# Side-chain replacements in a minibinder against a DUF2384 protein

The target was a DUF2384 domain-containing protein from Bacteroidota, and its partner was a helical minibinder of 73 residues.

Target sequence: MIEVNEQLEKNWEKLLDTLQSMVGKRPEDLNSVLFLIGVQELGKGPLHFTKEQKQDLMHIATCKVLSLSGFYTLEGLDKDGWPHWKLNEKLPRISLISQENVLREHVLRYFGEELGIFL

Starting binder sequence: RLYLYIYLEAVLTPEEMEELGRLMKRFFKGDPKAKGDILSFLRSALKENGIDEKEVNELVTRFKEWLDFLENN

Folding the sequences together gives this model.
Amino acid sequence: MIEVNEQLEKNWEKLLDTLQSMVGKRPEDLNSVLFLIGVQELGKGPLHFTKEQKQDLMHIATCKVLSLSGFYTLEGLDKDGWPHWKLNEKLPRISLISQENVLREHVLRYFGEELGIFL
Amino acid sequence: RLYLYIYLEAVLTPEEMEELGRLMKRFFKGDPKAKGDILSFLRSALKENGIDEKEVNELVTRFKEWLDFLENN
């Protein structure tokens, strides 16, 4: 049985507080943080995105943060500047809660390693 | 793919994943009934695949939050 990591929860809340200071709005949840990462990785600033484009941005964010552990490799950008990622290996079959925790750990790594935001 | 799909691909049949895809297309096209149909489908499909009620509720809640995010952000 995988138990909740109290340090993960503390660091996650600190990240959300830090993002409030940096971008003026505290993200509500993992979806909001993934969206912010996707917009950052696309590099086009604030645009209107369709629902499907928002899905694509959150996928891009997921691939980027998991690439820190080698799960995905960047194949390149298409002509509109959208990154395309290749899955390098089958992802583990684990509970939804465990998948969210792994993802949140990688999000924390992303902000530290890519943006210099250490908690 | 969104991490919720990673979970769902592990527990749903290919046919159920195809049906989810059709429902999501309706959602992207703005069908106001699509969100309810998606959530009802997921609940039923997860139960049919033997997922316990607590985990069904967790997945359906997360998927609803995600659909709401796509609509409002």

The site on the target was largely helical and drew on three stretches of the chain. One supplied L30, N31, S32, L34 and F35. Another ran from the charged and polar K51, E52, K54 and Q55 to M58, H59 and T62. The third began in a loop bearing L91, R93 and S95 and continued into a helix with L96, I97, Q99, E100 and L103.

Each trial made one or two replacements in the reference, meaning the best design up to that point. All structures and effects on binding were computational predictions, and none was measured.

## Trial 1: Y3->Q

The Y3->Q variant was predicted to bind far less tightly than the reference and was set aside. In the binder's first helix, Y3 had rested against target L30, L96 and L103 and formed a hydrogen bond to target E100. The variant could not be placed reliably, so its contacts were unknown. Glutamine can form hydrogen bonds too, but probably could not replace the broad ring among three leucines.

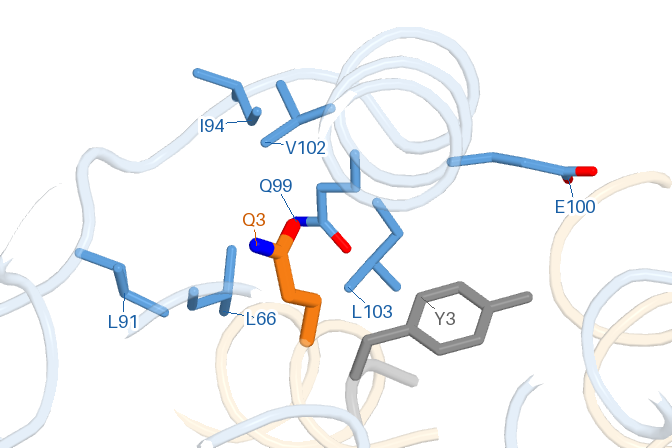
Y3->Q near target L91, Q99, E100 and L103, with the old side chain in gray, the new one in orange and target residues in blue. Dashes in these pictures mark polar contacts in a single prediction; the text goes by what most predictions agree on, which may be fewer bonds.

## Trial 2: F27->Q and F28->Y

Following F27->Q and F28->Y, predicted binding was far weaker, and neither was kept. In the second helix, F27 had touched target K51 and hydrogen-bonded to it through the backbone, while F28 had lain along target K51, E52 and Q55. No dependable structure emerged for the variant complex. Added polarity may have spoiled packing against the hydrocarbon portions of these side chains, but the two effects could not be separated.

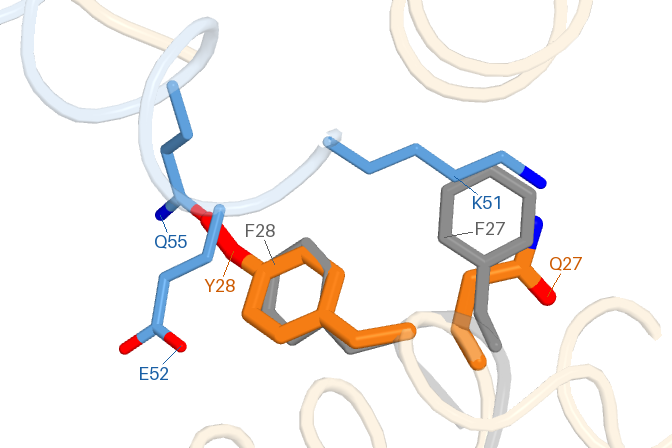
F27->Q and F28->Y beside target K51, E52 and Q55.

## Trial 3: W66->F

W66->F rendered the binder far stickier toward the target in the model, and this variant became the reference. Both rings, projecting from the fourth helix, met target Q55 and M58. The differences lay nearby: binder Y5 and L70 gained contact with target Q55, Y5 also forming a hydrogen bond, while binder F27 lost its backbone hydrogen bond to target K51. The smaller ring plausibly let its neighbours settle closer to the target helix.

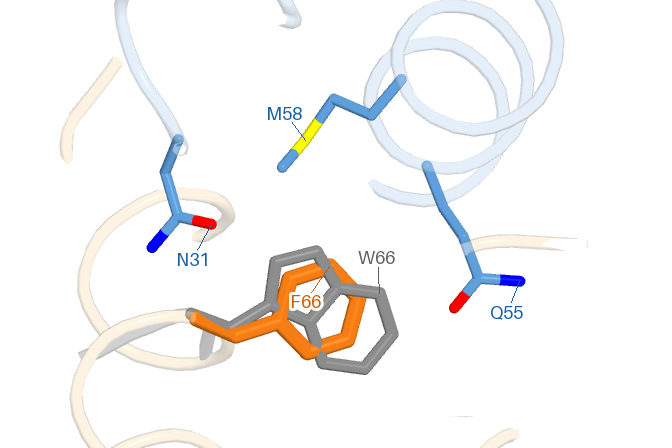
W66->F with target N31, Q55 and M58.

## Trial 4: R1->T

The R1->T variant was predicted to bind about as tightly as the reference, which stayed in place. R1 had made a backbone hydrogen bond to target H59, whereas threonine leaned on target L34 and M58. Binder L2 shifted from target M58 to H59 and T62, and binder Y7 lost contact with target S95. The terminus seemed able to exchange one set of contacts for another of similar worth.

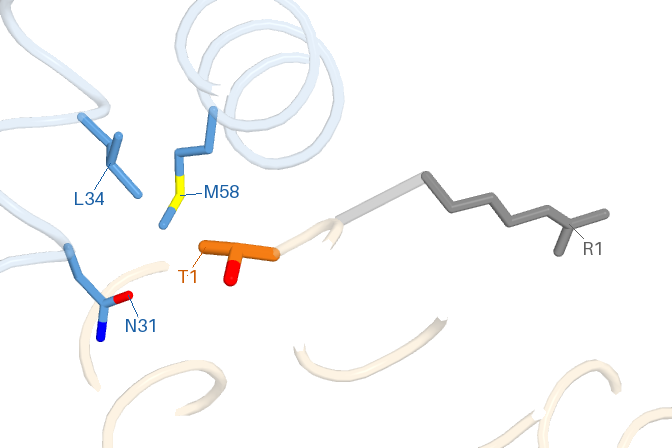
R1->T near target N31, L34 and M58, with the old binder superimposed on the new pose.

## Trial 5: V11->A

After V11->A, the binder was expected to bind about as strongly as before, and valine was retained. V11 had only grazed target R93, and alanine made no lasting contact. Binder E55 gained a hydrogen bond to the backbone of target L96, without evident benefit. A side chain so peripheral probably had little to lose by being shortened.

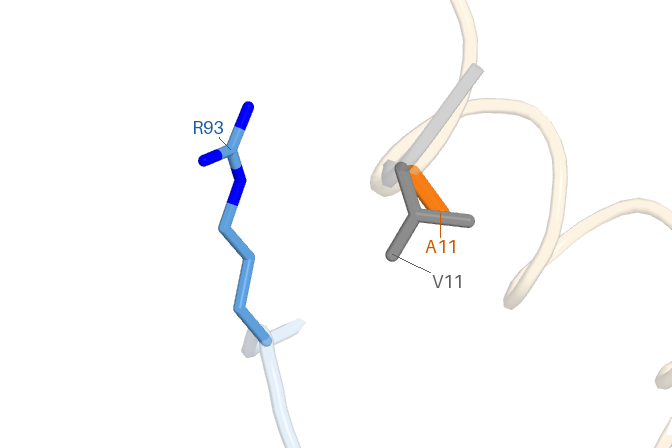
V11->A beside target R93.

## Trial 6: L70->Q

L70->Q left the modelled binder far less sticky toward the target and was discarded. Near the end of the fourth helix, L70 had nestled against target K51, K54 and Q55, with a backbone hydrogen bond to K54. The variant had no trustworthy bound arrangement. Lysine carries its charge at the end of a hydrocarbon stem, and those stems probably suited leucine better than a polar amide.

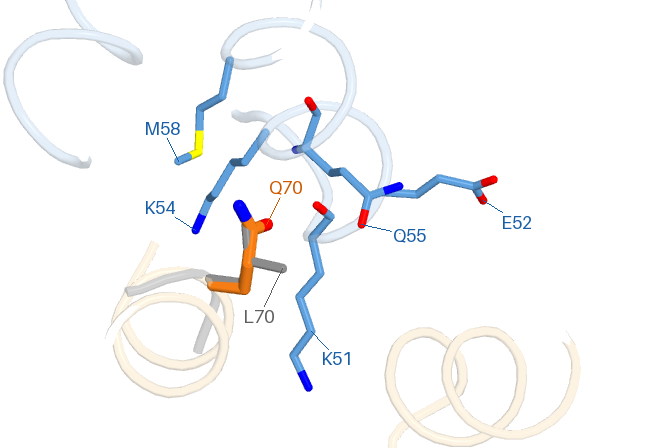
L70->Q among target K51, E52, K54, Q55 and M58, with the variant superimposed on the earlier design's pose.

## Trial 7: I51->A and L70->I

The variant bearing I51->A and L70->I was computed to bind about as tightly as the reference and was not carried forward. In a binder loop, I51 had merely brushed target R93, and alanine had no steady partner. I70 preserved the contacts with target K51 and K54, including the backbone hydrogen bond, although it and binder Y5 both lost target Q55. Binder L4 gained target L96 as binder E58 lost target I97. Taken with the glutamine result, this suggested that nonpolar character mattered more than exact branching at position 70.

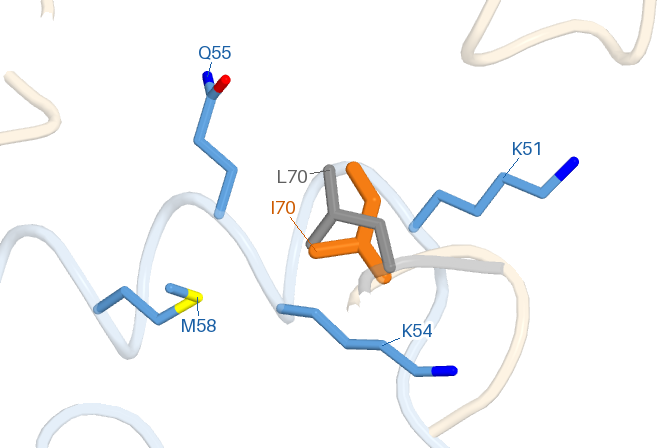
L70->I with target K51, K54, Q55 and M58.

## Trial 8: F69->Y

Following F69->Y, the binder was predicted to bind far more weakly, so phenylalanine stayed. From the fourth helix, F69 had fitted among target N31, S32, F35 and M58. The tyrosine variant could not be positioned with confidence. Since the two residues differ by only a hydroxyl, the likely difficulty was a lack of room or of a hydrogen-bond partner at the ring's tip.

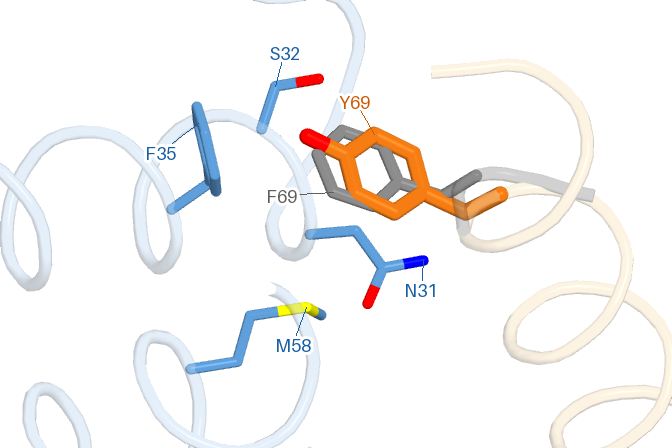
F69->Y among target N31, S32, F35 and M58.

## Trial 9: E58->I and E71->D

Together, E58->I and E71->D made the binder stickier in the prediction, and both entered the reference. At binder position 58, isoleucine met target I97 as glutamate had, but offered it a wholly nonpolar surface. Farther along the fourth helix, E71 had scarcely reached target K51, whereas D71 formed a salt bridge with it. Binder L4 gained target L96, and binder L2 and Y5 gained packing against target H59 as R1 lost its hydrogen bond there. Either replacement, or both, could have supplied the advantage.

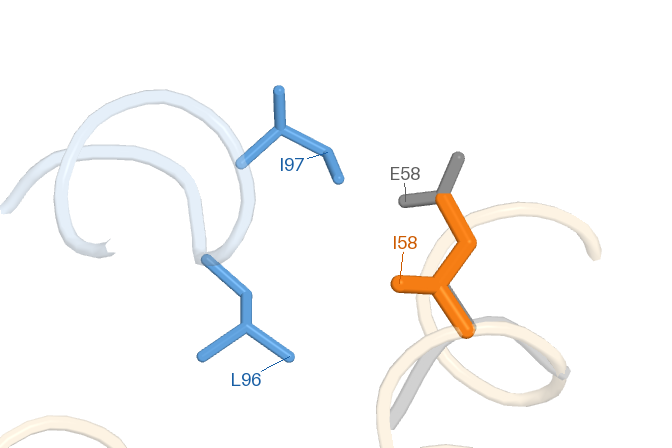
E58->I beside target L96 and I97.

## Trial 10: F28->L

The F28->L variant was predicted to bind less tightly than the reference and was dropped. Phenylalanine had spanned target K51, E52 and Q55, but leucine reached only the first two. Binder Y5 also lost packing against target Q55 and H59, amid shifts at the terminus. Leucine preserved the nonpolar character, so the reach and flat face of the ring were probably what it lacked.

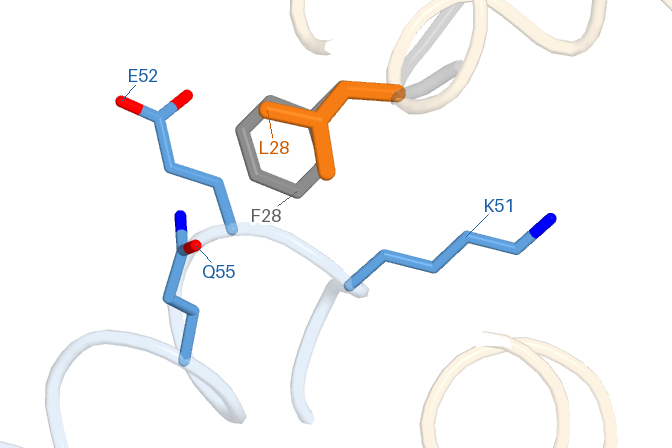
F28->L with target K51, E52 and Q55.

## Trial 11: Y7->L

After Y7->L, computed binding was far weaker, and the reference was unchanged. In the first helix, Y7 had covered target S95, L96 and Q99, where the target's loop entered a helix. Leucine kept the latter two but lost S95, and binder L4 parted from target L96. Packing against target H59 passed from binder L2 and Y5 to R1. The shorter side chain apparently could not bridge the junction and may have altered how the helix sat.

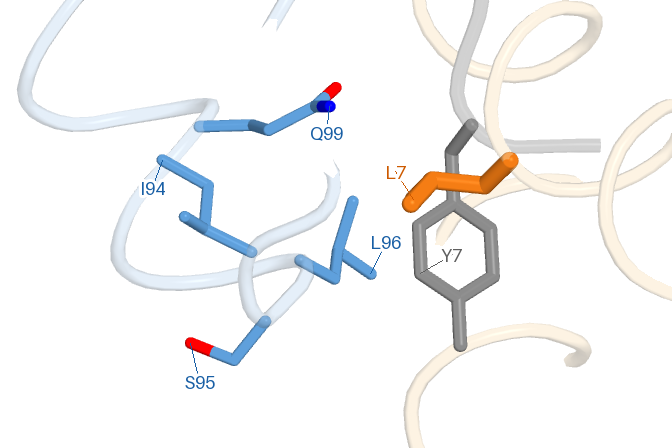
Y7->L near target I94, S95, L96 and Q99.

## Trial 12: F69->Y

F69->Y, now made in the reference containing I58 and D71, rendered the modelled binder far less sticky and was not kept. This time a bound structure was obtained, with tyrosine touching the same target residues as phenylalanine: N31, S32, F35 and M58. Binder L2 lost its backbone hydrogen bond to target H59, and binder Y5 lost packing against target Q55 and H59. The ring's own contacts did not explain so large a decline, though burying an unpaired hydroxyl would fit both tyrosine trials.

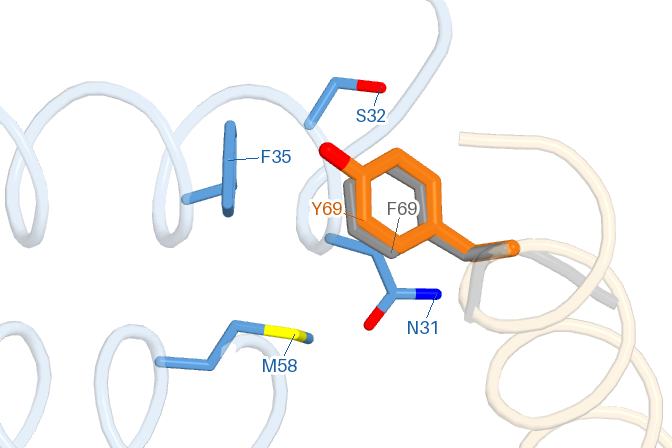
F69->Y with target N31, S32, F35 and M58.

## Trial 13: A10->H

The A10->H variant was expected to bind about as tightly as the reference, so alanine remained. In the first helix, A10 had touched only target R93. Histidine added contact with target P92 and hydrogen bonds to the backbone of target L91 and P92. Binder Y3 and I6 gained contacts with target Q99, while binder L2 and Y5 lost hydrogen bonds to target H59 and Q55, respectively. The new bonds may have done little more than offset those losses and the cost of displacing water.

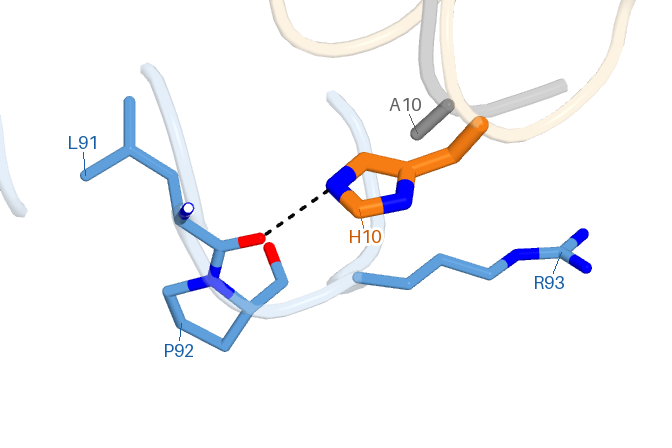
A10->H beside target L91, P92 and R93.

## Trial 14: L2->K and F66->L

Following L2->K and F66->L, the binder was predicted to bind far more weakly, and both were set aside. L2 had lain against target M58 and H59, with a backbone hydrogen bond to the latter; lysine touched target Q55 and H59 without that bond. L66 kept target M58 but lost Q55, as did binder Y5. Loss of the ring at position 66 may have loosened the packing around target Q55, although the lysine's share could not be isolated.

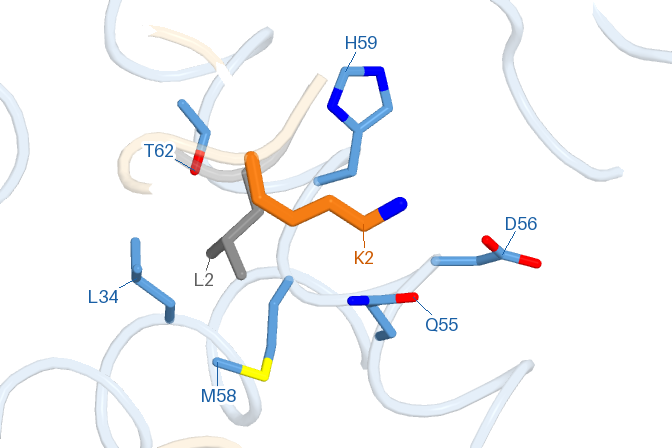
L2->K near target L34, Q55, D56, M58, H59 and T62.

## Trial 15: I58->R

I58->R left the binder's predicted stickiness about the same, and isoleucine was retained. Arginine maintained the contact with target I97 and also reached target L96, from which binder L4 withdrew. Its long hydrocarbon stem probably stood in for isoleucine, suggesting that this position did not require a wholly nonpolar residue.

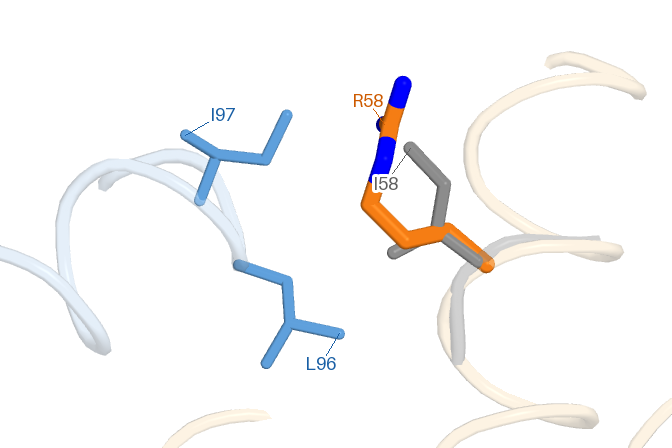
I58->R with target L96 and I97.

## Trial 16: L4->Y

The L4->Y variant was computed to bind less tightly than the reference and went no further. In the first helix, leucine had rested on target L96, whereas tyrosine formed a hydrogen bond to target N31 instead. Binder Y3 lost target L34, and binder L2 and Y5 lost interactions with target H59. The new polar bond seemingly did not repay the loss of leucine-to-leucine packing and the disturbance nearby.

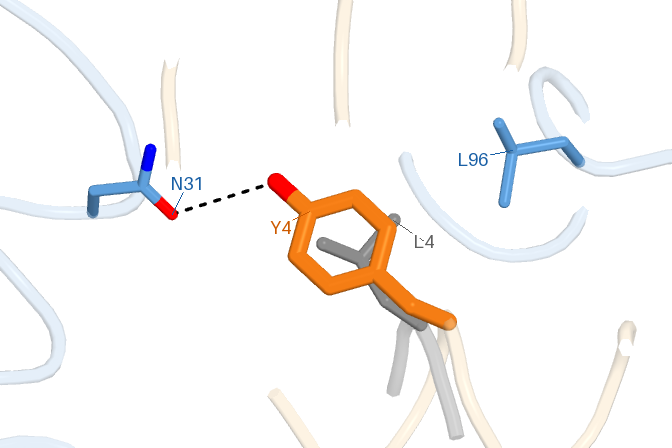
L4->Y with target N31 and L96.

## Trial 17: Y7->Q

After Y7->Q, predicted binding was weaker, and tyrosine stayed. The ring had covered target S95, L96 and Q99. Glutamine still touched L96 and hydrogen-bonded to target Q99 and the backbone of target I94, but lost S95. Binder Y3, Y5 and F28 also gave up contacts, although Y3 gained target Q99. The hydrogen bonds may explain why the penalty was milder than with leucine, yet neither residue matched the ring.

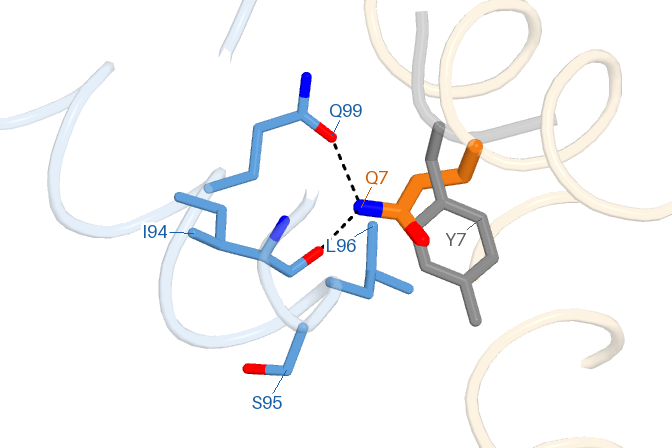
Y7->Q among target I94, S95, L96 and Q99.

## Trial 18: L2->S

L2->S rendered the binder stickier toward the target in the model, and the variant became the reference. In the terminal loop, leucine had contacted target M58 and H59 and made a backbone hydrogen bond to H59, while serine only skimmed target Q55. Binder I6 gained target Q99, but binder Y3 lost target L96 and binder Y5 lost target Q55. These changes, mostly losses, did not explain the improvement. A small polar residue may simply have been easier to accommodate at the chain's end.

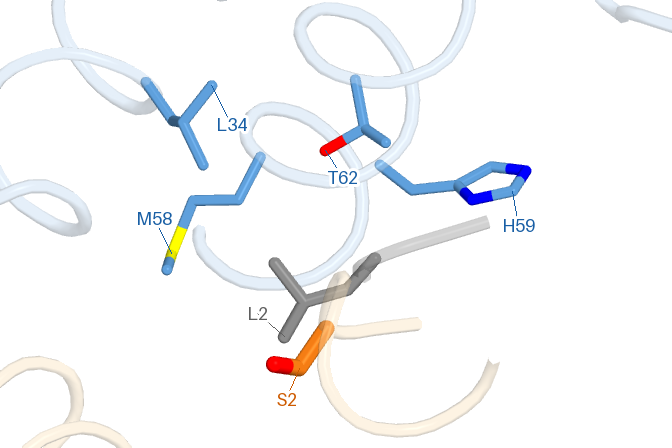
L2->S near target L34, M58, H59 and T62.

## Trial 19: L59->V

The L59->V variant was predicted to bind about as tightly as the reference and was not adopted. From the fourth helix, valine reached target L96 just as leucine had, and binder E55 gained contact with target S95. The smaller nonpolar side chain appeared sufficient here.

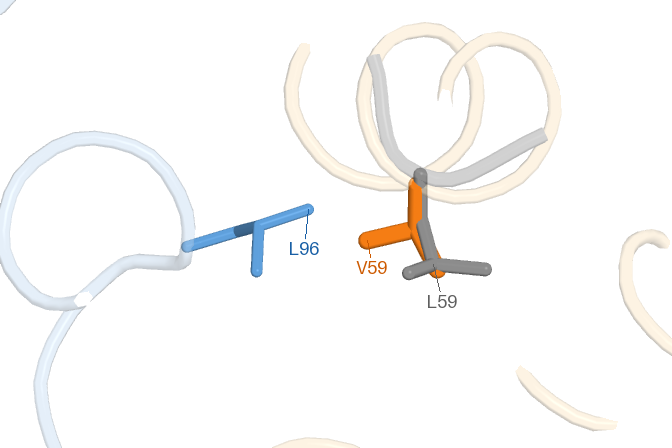
L59->V beside target L96.

## The highest-ranked design

The best design of the series came from trial 18. It carried L2->S, E58->I, W66->F and E71->D, had a confidently modelled interface, and was predicted to bind far more tightly than the starting binder.

Final binder sequence: RSYLYIYLEAVLTPEEMEELGRLMKRFFKGDPKAKGDILSFLRSALKENGIDEKEVNILVTRFKEFLDFLDNN

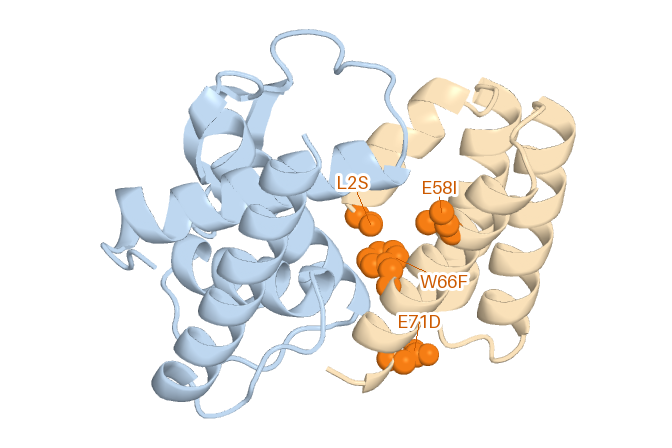
The whole final complex, with the target in pale blue, the binder in pale orange and the side chains that differ from the start as orange spheres.

## What the target asked of a binder

The predictions favored an interface carried by aromatic rings. Binder Y3 lay among target L30, L34 and L103 and hydrogen-bonded to target E100, which also formed a salt bridge with binder R62. Binder Y7 covered target S95 and L96. Phenylalanine was preferred at binder position 28, along target K51, E52 and Q55; at 66, where it outranked tryptophan against target Q55 and M58; and at 69, beside target F35. Binder position 70 appeared to need a branched nonpolar residue against the target's lysine stems.

Around this core, the predictions favored serine over leucine at binder position 2 and leucine over tyrosine at 4. They also favored isoleucine or arginine at 58 in combination with aspartate at 71, opposite target K51. Binder positions 1, 10, 11, 51 and 59 tolerated the replacements tried.

The changes to avoid, by the same predictions, were removing the rings at binder positions 3, 7 and 28, adding a hydroxyl at 69, and placing a polar amide at 70. New hydrogen bonds at positions 4 and 7 did not make up for the packing they displaced.